Side-chain substitutions in a minibinder against an Enterobacterales DUF550 domain-containing protein

Target, the DUF550 domain-containing protein: MWNAWTASRDAMLQGGQPVSNRDELPEEKGASLQLRNLIRRRHAEWSDATFGNVGPVGPLKHLSKEALEAAAEPDDLSEWADMQFLLWDAQRRAGISDGEITAAMEEKLKVNMARQWPEPKDGEPRLHIKADQQQEHK

Starting binder, 75 residues: SEEELRQGLNAITKKYFPQRTAQIDAAEKRMKALAKGASPAEKLRLFKEYLNEAERILDENEAKKEAEFRRLRAQ

Folding the sequences together gives this model.
């Protein structure tokens, strides 16, 4: 069934060129990012109205539960959306700006790329190798 | 009291959420009506205008909410 969200997304996507294996056009990418930010802001306001002035620990504990639900149903986009909303909300309630988290992610990527990682077992958490440590990933 | 302040701030927050939702839903309906039968390029333009209007609605209502917060905290 057609609805306003579907029509808006279809209008955005159909405004681009027919493509195989290419990136979105700049105007499509700009509108897509704007929509993502709008959704993020609307969710923040709903969260404040629903839960009040609370800290980040509740959303973080909820995210832990949601991640296990998503792991059980990885093809279910609604589980992925819930995880994104919870992480955004926890970050906001912790007072962490997008600039701060971006800088932290850049630094953490360098650290992780310099570490050794064992052969992964599909479906299991990933652990980096430390010479004398056993407390990672509990 | 600090509890009375917290309850007042929560009430202000709850006051603005339904109004904001209704305004943005109305803007979406207008965009959808105008986009019916429009070319793909015109649909994208209308969608961007809707996004800009929704952002203005959020900004205006946030400013009003923050002004109420300041008045409450000054009491």
């Amino acid at each position: 069934m057609w609805n306003a969200w579907t029509a808006s997304r279809d209008a955005m996507l159909q405004g681009g060129q027919p493509v195989s294996n290419r990136d979105e056009l700049p105007e499509e990418k700009g509108a897509s990012l704007q929509l993502r930010n709008l959704i993020r802001r609307r969710h923040a306001e709903w969260s404040d109205a629903t839960f009040g002035n609370v800290g980040p620990v509740g959303p973080l504990k909820h995210l832990s539960k949601e991640a296990l639900e998503a792991a059980a149903e990885p093809d279910d986009l609604s589980e992925w959306a819930d995880m994104q909303f919870l992480l955004w909300d926890a970050q906001r309630r912790a007072g962490i700006s997008d600039g701060e988290i971006t800088a932290a992610m850049e630094e953490k990527l360098k650290v992780n790329m310099a570490r050794q990682w064992p052969e992964p077992k599909d479906g299991e958490p990933r652990l980096h190798i430390k010479a004398d440590q056993q407390q990672e990933h509990k | 009291s600090e509890e009375e302040l917290r309850q007042g701030l929560n009430a202000i927050t709850k006051k603005y959420f339904p109004q904001r939702t209704a305004q943005i839903d109305a803007a979406e309906k207008r965009m959808k009506a105008l986009a019916k039968g429009a070319s793909p390029a015109e649909k994208l333009r209308l969608f961007k205008e809707y996004l800009n209007e929704a952002e203005r609605i959020l900004d205006e209502n946030e400013a009003k909410k923050e002004a109420e917060f300041r008045r409450l905290r000054a009491q």

The site was mostly helical. It ran from target Glu27 across a hydrophobic stretch (Ala31, Leu35, Leu38) bordered by Gln34, then past the charged Arg41, Arg42 and Glu45 to Trp46, Ala49 and a loop at Gly52. Binder helix 1 lay against the portion from Arg42 onward, and helix 2 mainly covered the rest. All structures and effects on binding are a model's predictions, presumably reasonable estimates, and none was measured. Each variant was compared with its parent, the best design up to that point.

Thr21Glu/Glu55Asp was predicted to be beneficial. On helix 1, Thr21 had only grazed target Arg42, whereas glutamate formed a salt bridge with it. On helix 2, the shorter Asp55 kept the hydrogen bond to target Gln34 and added a salt bridge to target Arg41. Pairing these arginines with carboxylates plausibly explained the gain, although neither substitution was tested alone. This variant became the parent.

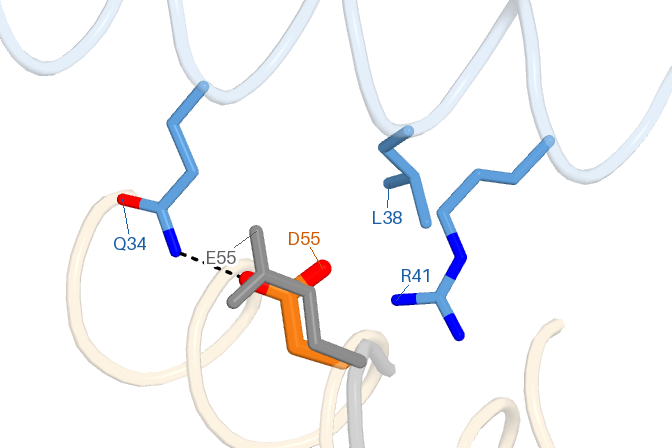
Glu55Asp with target Gln34, Leu38 and Arg41; close-ups show the old side chain in gray, the new one in orange and target residues in blue. Here and below, any dashes link polar atoms that lie close in one sampled model; the text follows the consensus of the predictions, so the two can differ.

Lys48Leu/Asp55Gln was predicted to bind more weakly. Leu48, on helix 2, packed against target Glu27 and Ala31 but could not replace the lysine's salt bridge to Glu27. Gln55 lost both the bridge to target Arg41 and the hydrogen bond to target Gln34. The added nonpolar contact apparently did not make up for the lost charge pairs.

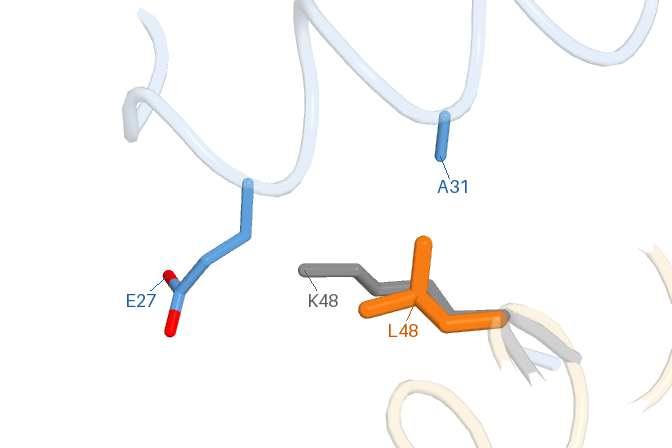
Lys48Leu with target Glu27 and Ala31.

For Phe17Gln/Arg20Phe, predicted binding was much weaker, and the model could not place the binder reliably. In the parent's helix 1, Phe17 had rested on target Glu45, Trp46 and Ala49, while Arg20 had formed a salt bridge with Glu45. Losing either the aromatic surface or the positive charge could have been responsible.

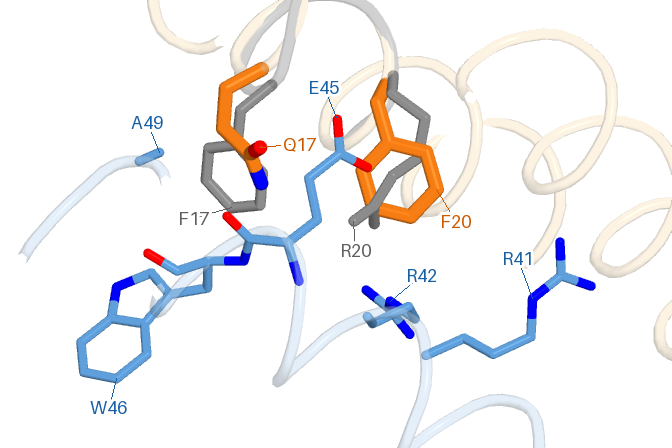
Phe17Gln/Arg20Phe on the parent's pose, with target Arg41, Arg42, Glu45, Trp46 and Ala49.

Tyr16Arg/Asp59Gln was predicted to be strongly deleterious and gave no dependable complex. Tyr16, on helix 1, had made only marginal contact with target Glu45, but Asp59, on helix 2, had paired with target Arg41. Neutralizing that aspartate offered the more direct explanation, though an effect of Arg16 could not be excluded.

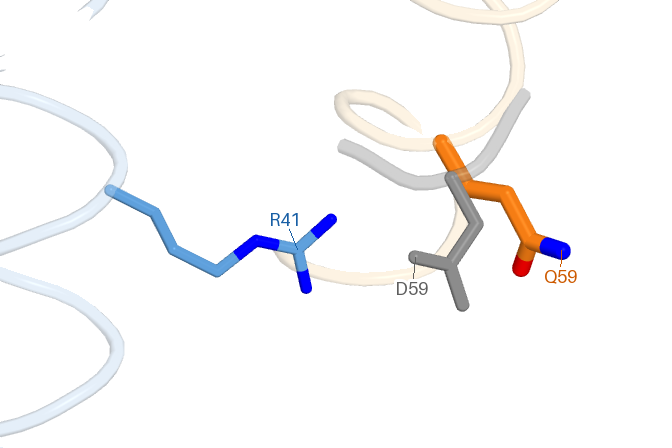
Asp59Gln on the parent's pose, with target Arg41.

Ala54Gly/Asp55Pro weakened predicted binding. Without its methyl group, helix 2 position 54 scarcely reached target Leu38, and Pro55 gave up the polar bonds to target Gln34 and Arg41. Proline also lacks the amide hydrogen needed within a helix, which may explain why nearby binder Asn52 lost its hydrogen bond to Gln34, although other replacements of Asp55 lost that bond too.

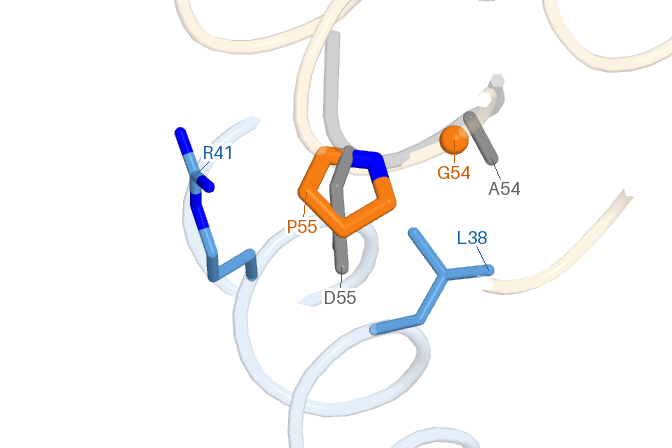
Ala54Gly/Asp55Pro with target Leu38 and Arg41.

Ile24His/Asp55Lys was predicted to be deleterious. His24, on helix 1, lay against target Arg42 as isoleucine had, but neighboring binder Asp25 lost its salt bridge to that arginine. Lys55 put a positive charge near target Arg41 and kept neither of the aspartate's polar bonds, a likely contributor to the decline.

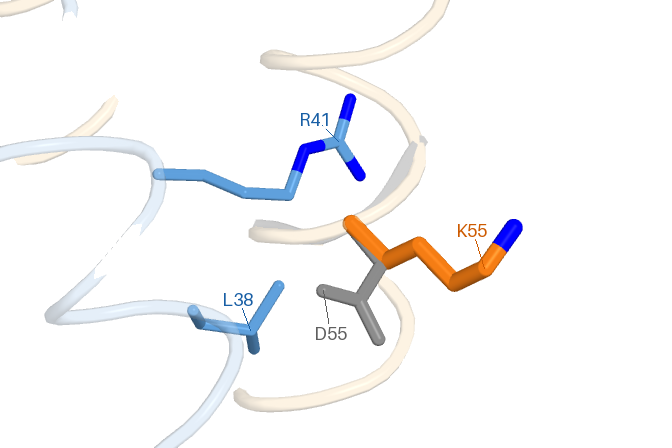
Asp55Lys with target Leu38 and Arg41.

Leu44Gln/Asn52Pro was predicted to bind far more weakly. On helix 2, Leu44 had packed against target Glu27, whereas glutamine merely brushed target Glu28. Pro52 made no stable contact, and target Gln34 lost its hydrogen bonds from both binder positions 52 and 55. The proline may have distorted the helix as well as removing a polar group.

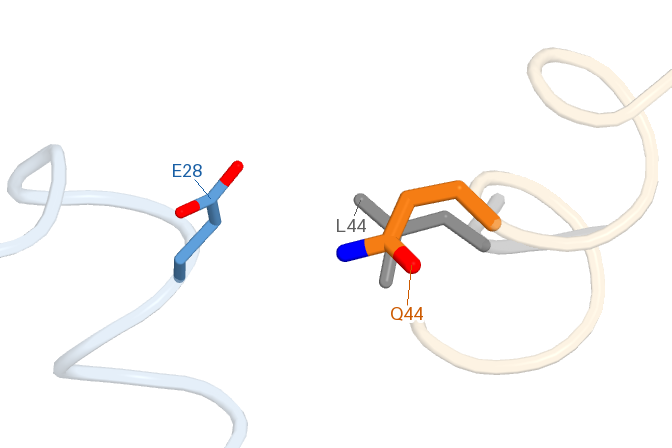
Leu44Gln with target Glu28.

With Asn10Ala/Ala54Met, predicted binding fell sharply. Asn10, on helix 1, had touched target Gly52 and hydrogen-bonded to the backbone of target Asn53, and alanine did neither. Met54 stayed on target Leu38, where helix 2 gained packing, but binder Phe17 lost contact with target Glu45 and Ala49. Helix 1 may have loosened through loss of its loop contact, added bulk at position 54, or both.

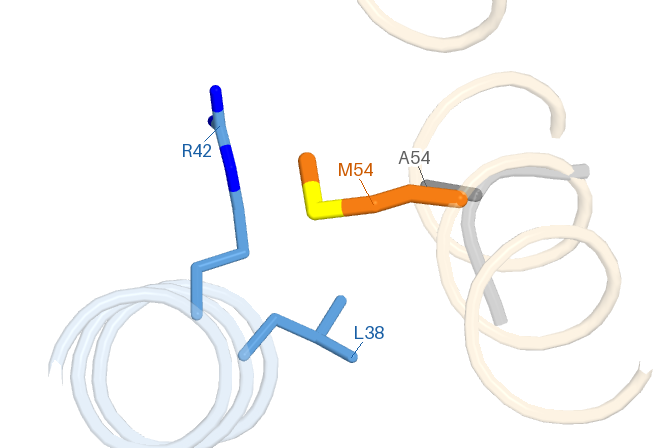
Ala54Met with target Leu38 and Arg42.

Arg20Thr/Leu51Ser was predicted to be highly deleterious, leaving the binder's placement uncertain. Leu51, on helix 2, had sat among target Ala31, Gln34 and Leu35, a largely nonpolar surface that a small, polar serine would cover poorly. Threonine also removed the charge with which Arg20 had engaged target Glu45.

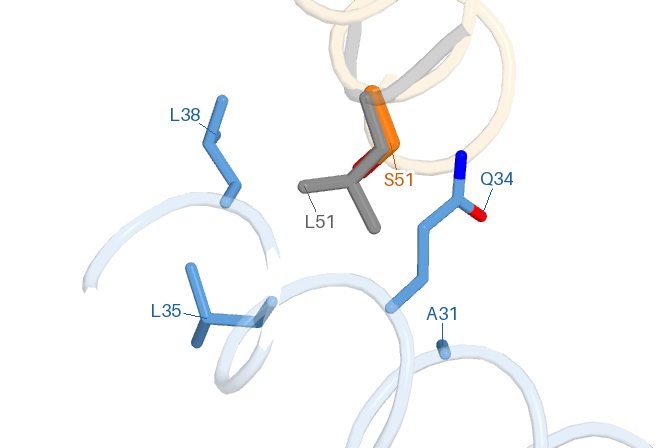
Leu51Ser on the parent's pose, with target Ala31, Gln34, Leu35 and Leu38.

Phe47Pro/Lys48Arg gave weaker predicted binding. On helix 2, Phe47 had packed against target Leu35, whereas proline met target Trp5, Arg9 and Leu13. Arg48 touched target Trp5 and Ala31 and hydrogen-bonded to the backbone of target Glu27, but the salt bridge was gone. These new contacts seemed insufficient to offset the losses and a proline in the helix.

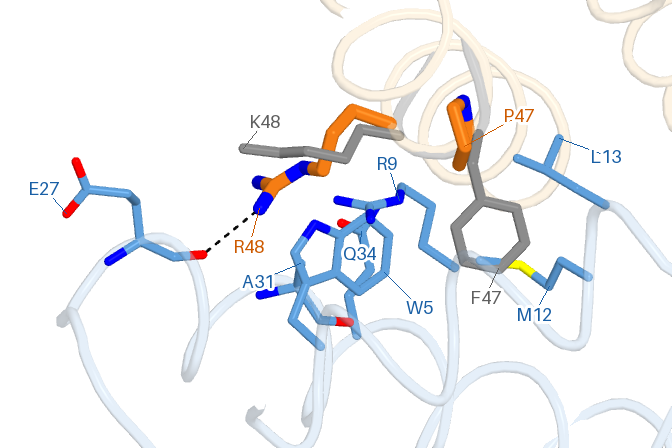
Phe47Pro/Lys48Arg with target Trp5, Arg9, Met12, Leu13, Glu27, Ala31 and Gln34.

Arg20Gln/Asp55Asn was predicted to bind much more weakly, and no convincing arrangement emerged. Both replacements could still form hydrogen bonds, but they lacked the charges that had paired Arg20 with target Glu45 and Asp55 with target Arg41. This suggested that polarity alone was inadequate at one or both positions.

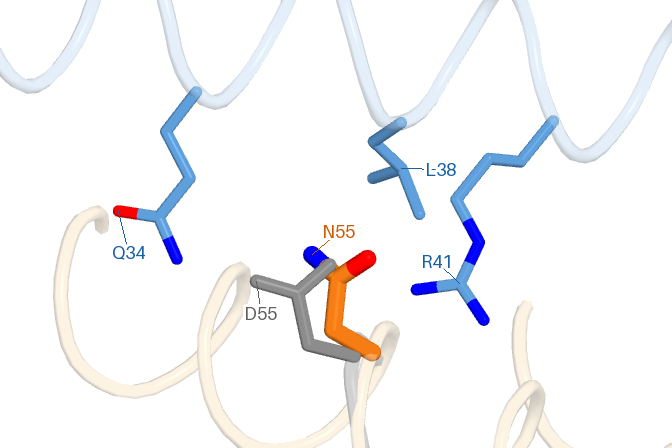
Asp55Asn on the parent's pose, with target Gln34, Leu38 and Arg41.

Glu21Gln/Asn52Tyr was strongly deleterious in the prediction. Gln21 reduced the salt bridge with target Arg42 to a hydrogen bond. Tyr52 found no lasting contact, and target Gln34 again lost its bonds to binder positions 52 and 55. Since both tyrosine and proline had accompanied this loss, asparagine probably suited position 52 through its compact amide.

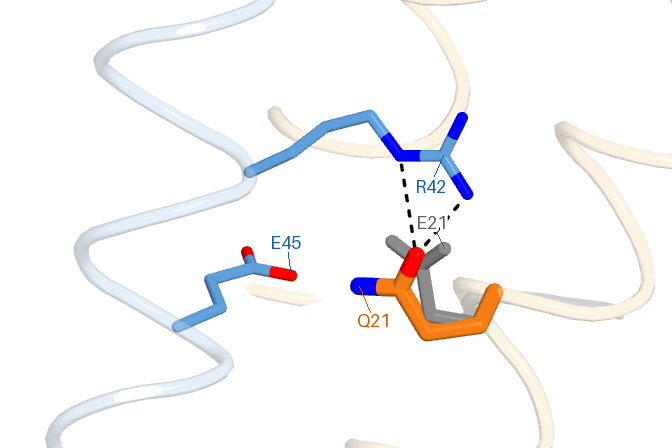
Glu21Gln with target Arg42 and Glu45.

Predicted binding was weaker for Glu21Ala/Lys48Tyr. Ala21 hardly reached target Arg42. Tyr48 packed against target Gly30 and Ala31 and hydrogen-bonded to the backbone of target Glu27 and Ala31, while binder Leu51 and Leu58 lost some packing. As with leucine and arginine at position 48, fresh contacts came at the cost of the salt bridge to Glu27.

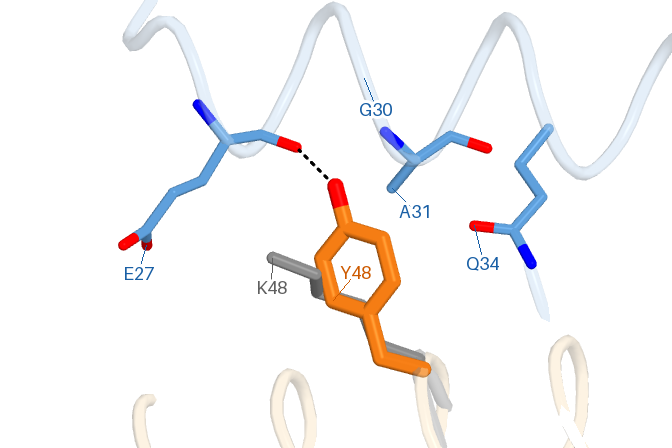
Lys48Tyr with target Glu27, Gly30, Ala31 and Gln34.

Gln7Glu/Ala54Gly was predicted to bind more tightly. Position 7, on helix 1, made no persistent target contact as either residue, and Gly54 only skimmed target Leu38. Binder Leu58 gained packing on target Arg42, while binder Asp25 lost its bridge to Arg42 and binder Arg20 packed less on target Glu45. These contacts did not clearly explain the gain. The result did suggest that glycine was tolerable here and that proline had been the liability in Ala54Gly/Asp55Pro. This variant became the parent.

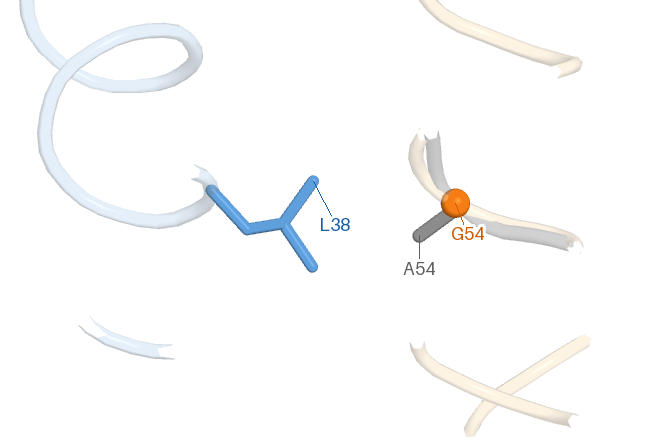
Ala54Gly with target Leu38.

Pro18Gln/Arg71Glu was predicted to be markedly deleterious. Neither position, on helices 1 and 2 respectively, held a target contact before or after. The binder nevertheless shifted, gaining some contacts but losing those of its Arg6, Ile24 and Asn61 with target Asn53, Arg42 and Glu45, respectively. The cause was presumably indirect, perhaps a change in the shape of helix 1 without its proline.

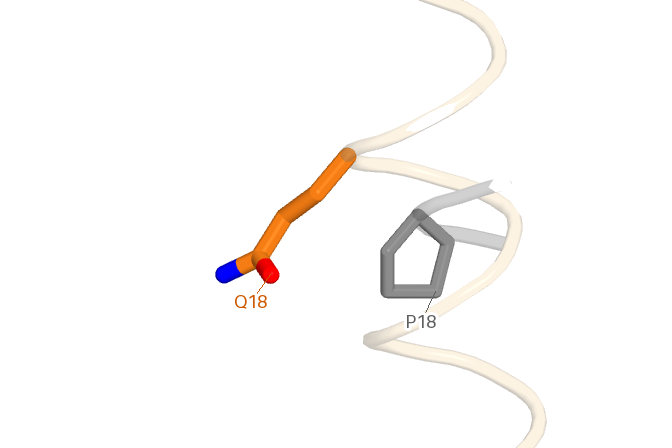
Pro18Gln, with no target residue near enough to be drawn.

Leu58Pro/Asp59Ala greatly weakened predicted binding, and the model settled on no reliable pose. Leu58, on helix 2, had lain across target Leu38, Arg41 and Arg42, whose long side chains offer nonpolar surface beneath their charged tips. Proline probably compromised both this packing and the helix, while Ala59 could not pair with Arg41.

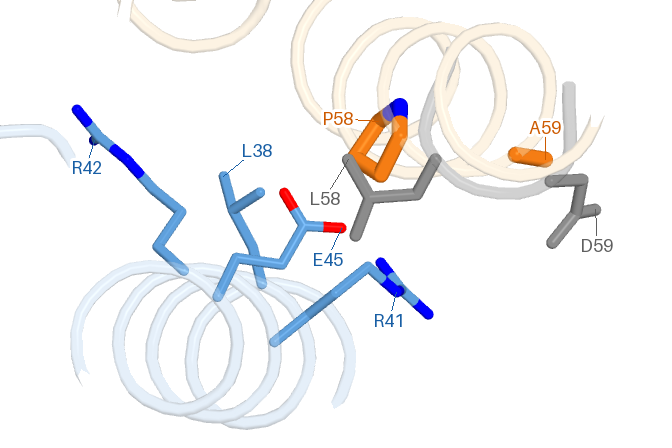
Leu58Pro/Asp59Ala with target Leu38, Arg41, Arg42 and Glu45.

Glu21Asp/Glu62Ala was predicted to bind far more weakly, with no trustworthy structure for the complex. Aspartate kept the negative charge but may have been too short to reach target Arg42. Ala62, on helix 2, removed a like charge near target Glu45, which might have been expected to help. The parent's contacts did not readily account for so large a loss.

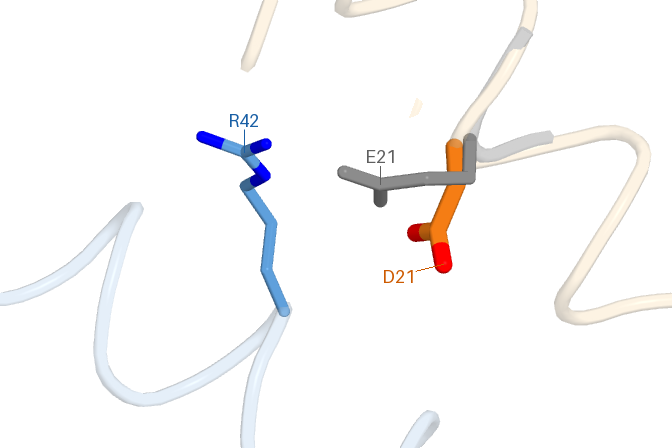
Glu21Asp on the parent's pose, with target Arg42.

For Arg20Ser/Met31Arg, predicted binding was much weaker and the binder's position was unresolved. Serine could not reproduce the salt bridge from Arg20 to target Glu45. Met31, on helix 1, had packed against target Trp2 and Ala4, a nonpolar patch probably ill-suited to arginine. Every replacement of Arg20 had fared this poorly, though always alongside another substitution.

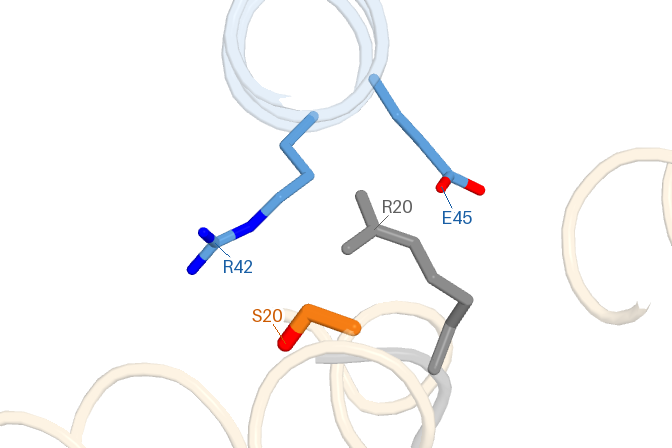
Arg20Ser on the parent's pose, with target Arg42 and Glu45.

The best design overall carried Gln7Glu/Thr21Glu/Ala54Gly/Glu55Asp. It was predicted to bind far more tightly than the starting binder, and its interface was modelled with confidence.

Final binder: SEEELREGLNAITKKYFPQREAQIDAAEKRMKALAKGASPAEKLRLFKEYLNEGDRILDENEAKKEAEFRRLRAQ

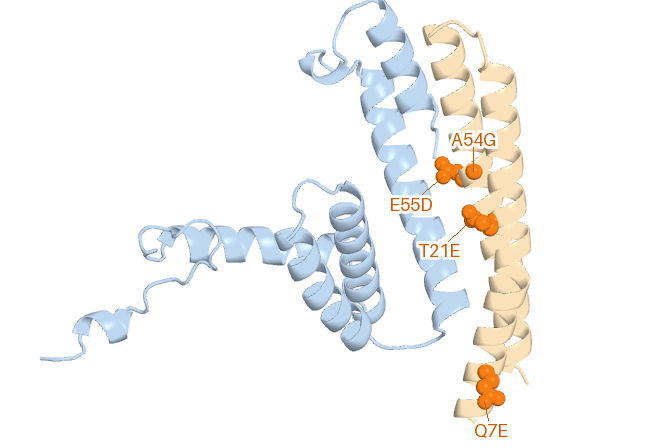
The final complex, with the target in pale blue, the binder in pale orange and side chains differing from the start as orange spheres.

The predictions favored a binder that matched the target's charges: Glu21 opposite target Arg42, Asp55 and Asp59 opposite target Arg41, Arg20 opposite target Glu45, and Lys48 opposite target Glu27. Short polar side chains at binder positions 52 and 55 suited target Gln34. Large hydrophobic residues supplied the packing, with Phe17 on target Trp46 and Ala49, Met31 on target Trp2 and Ala4, Phe47 and Leu51 around target Leu35, and Leu58 across target Leu38 and the arginines. Asn10 suited the target loop, and position 54 did best when small.

Because substitutions came in pairs, these individual preferences remained inferences. On that basis, the predictions argued against neutralizing or reversing the paired charges, shortening Glu21, making the hydrophobic contacts polar, introducing proline into helix 2, or assuming that positions away from the interface could be changed freely.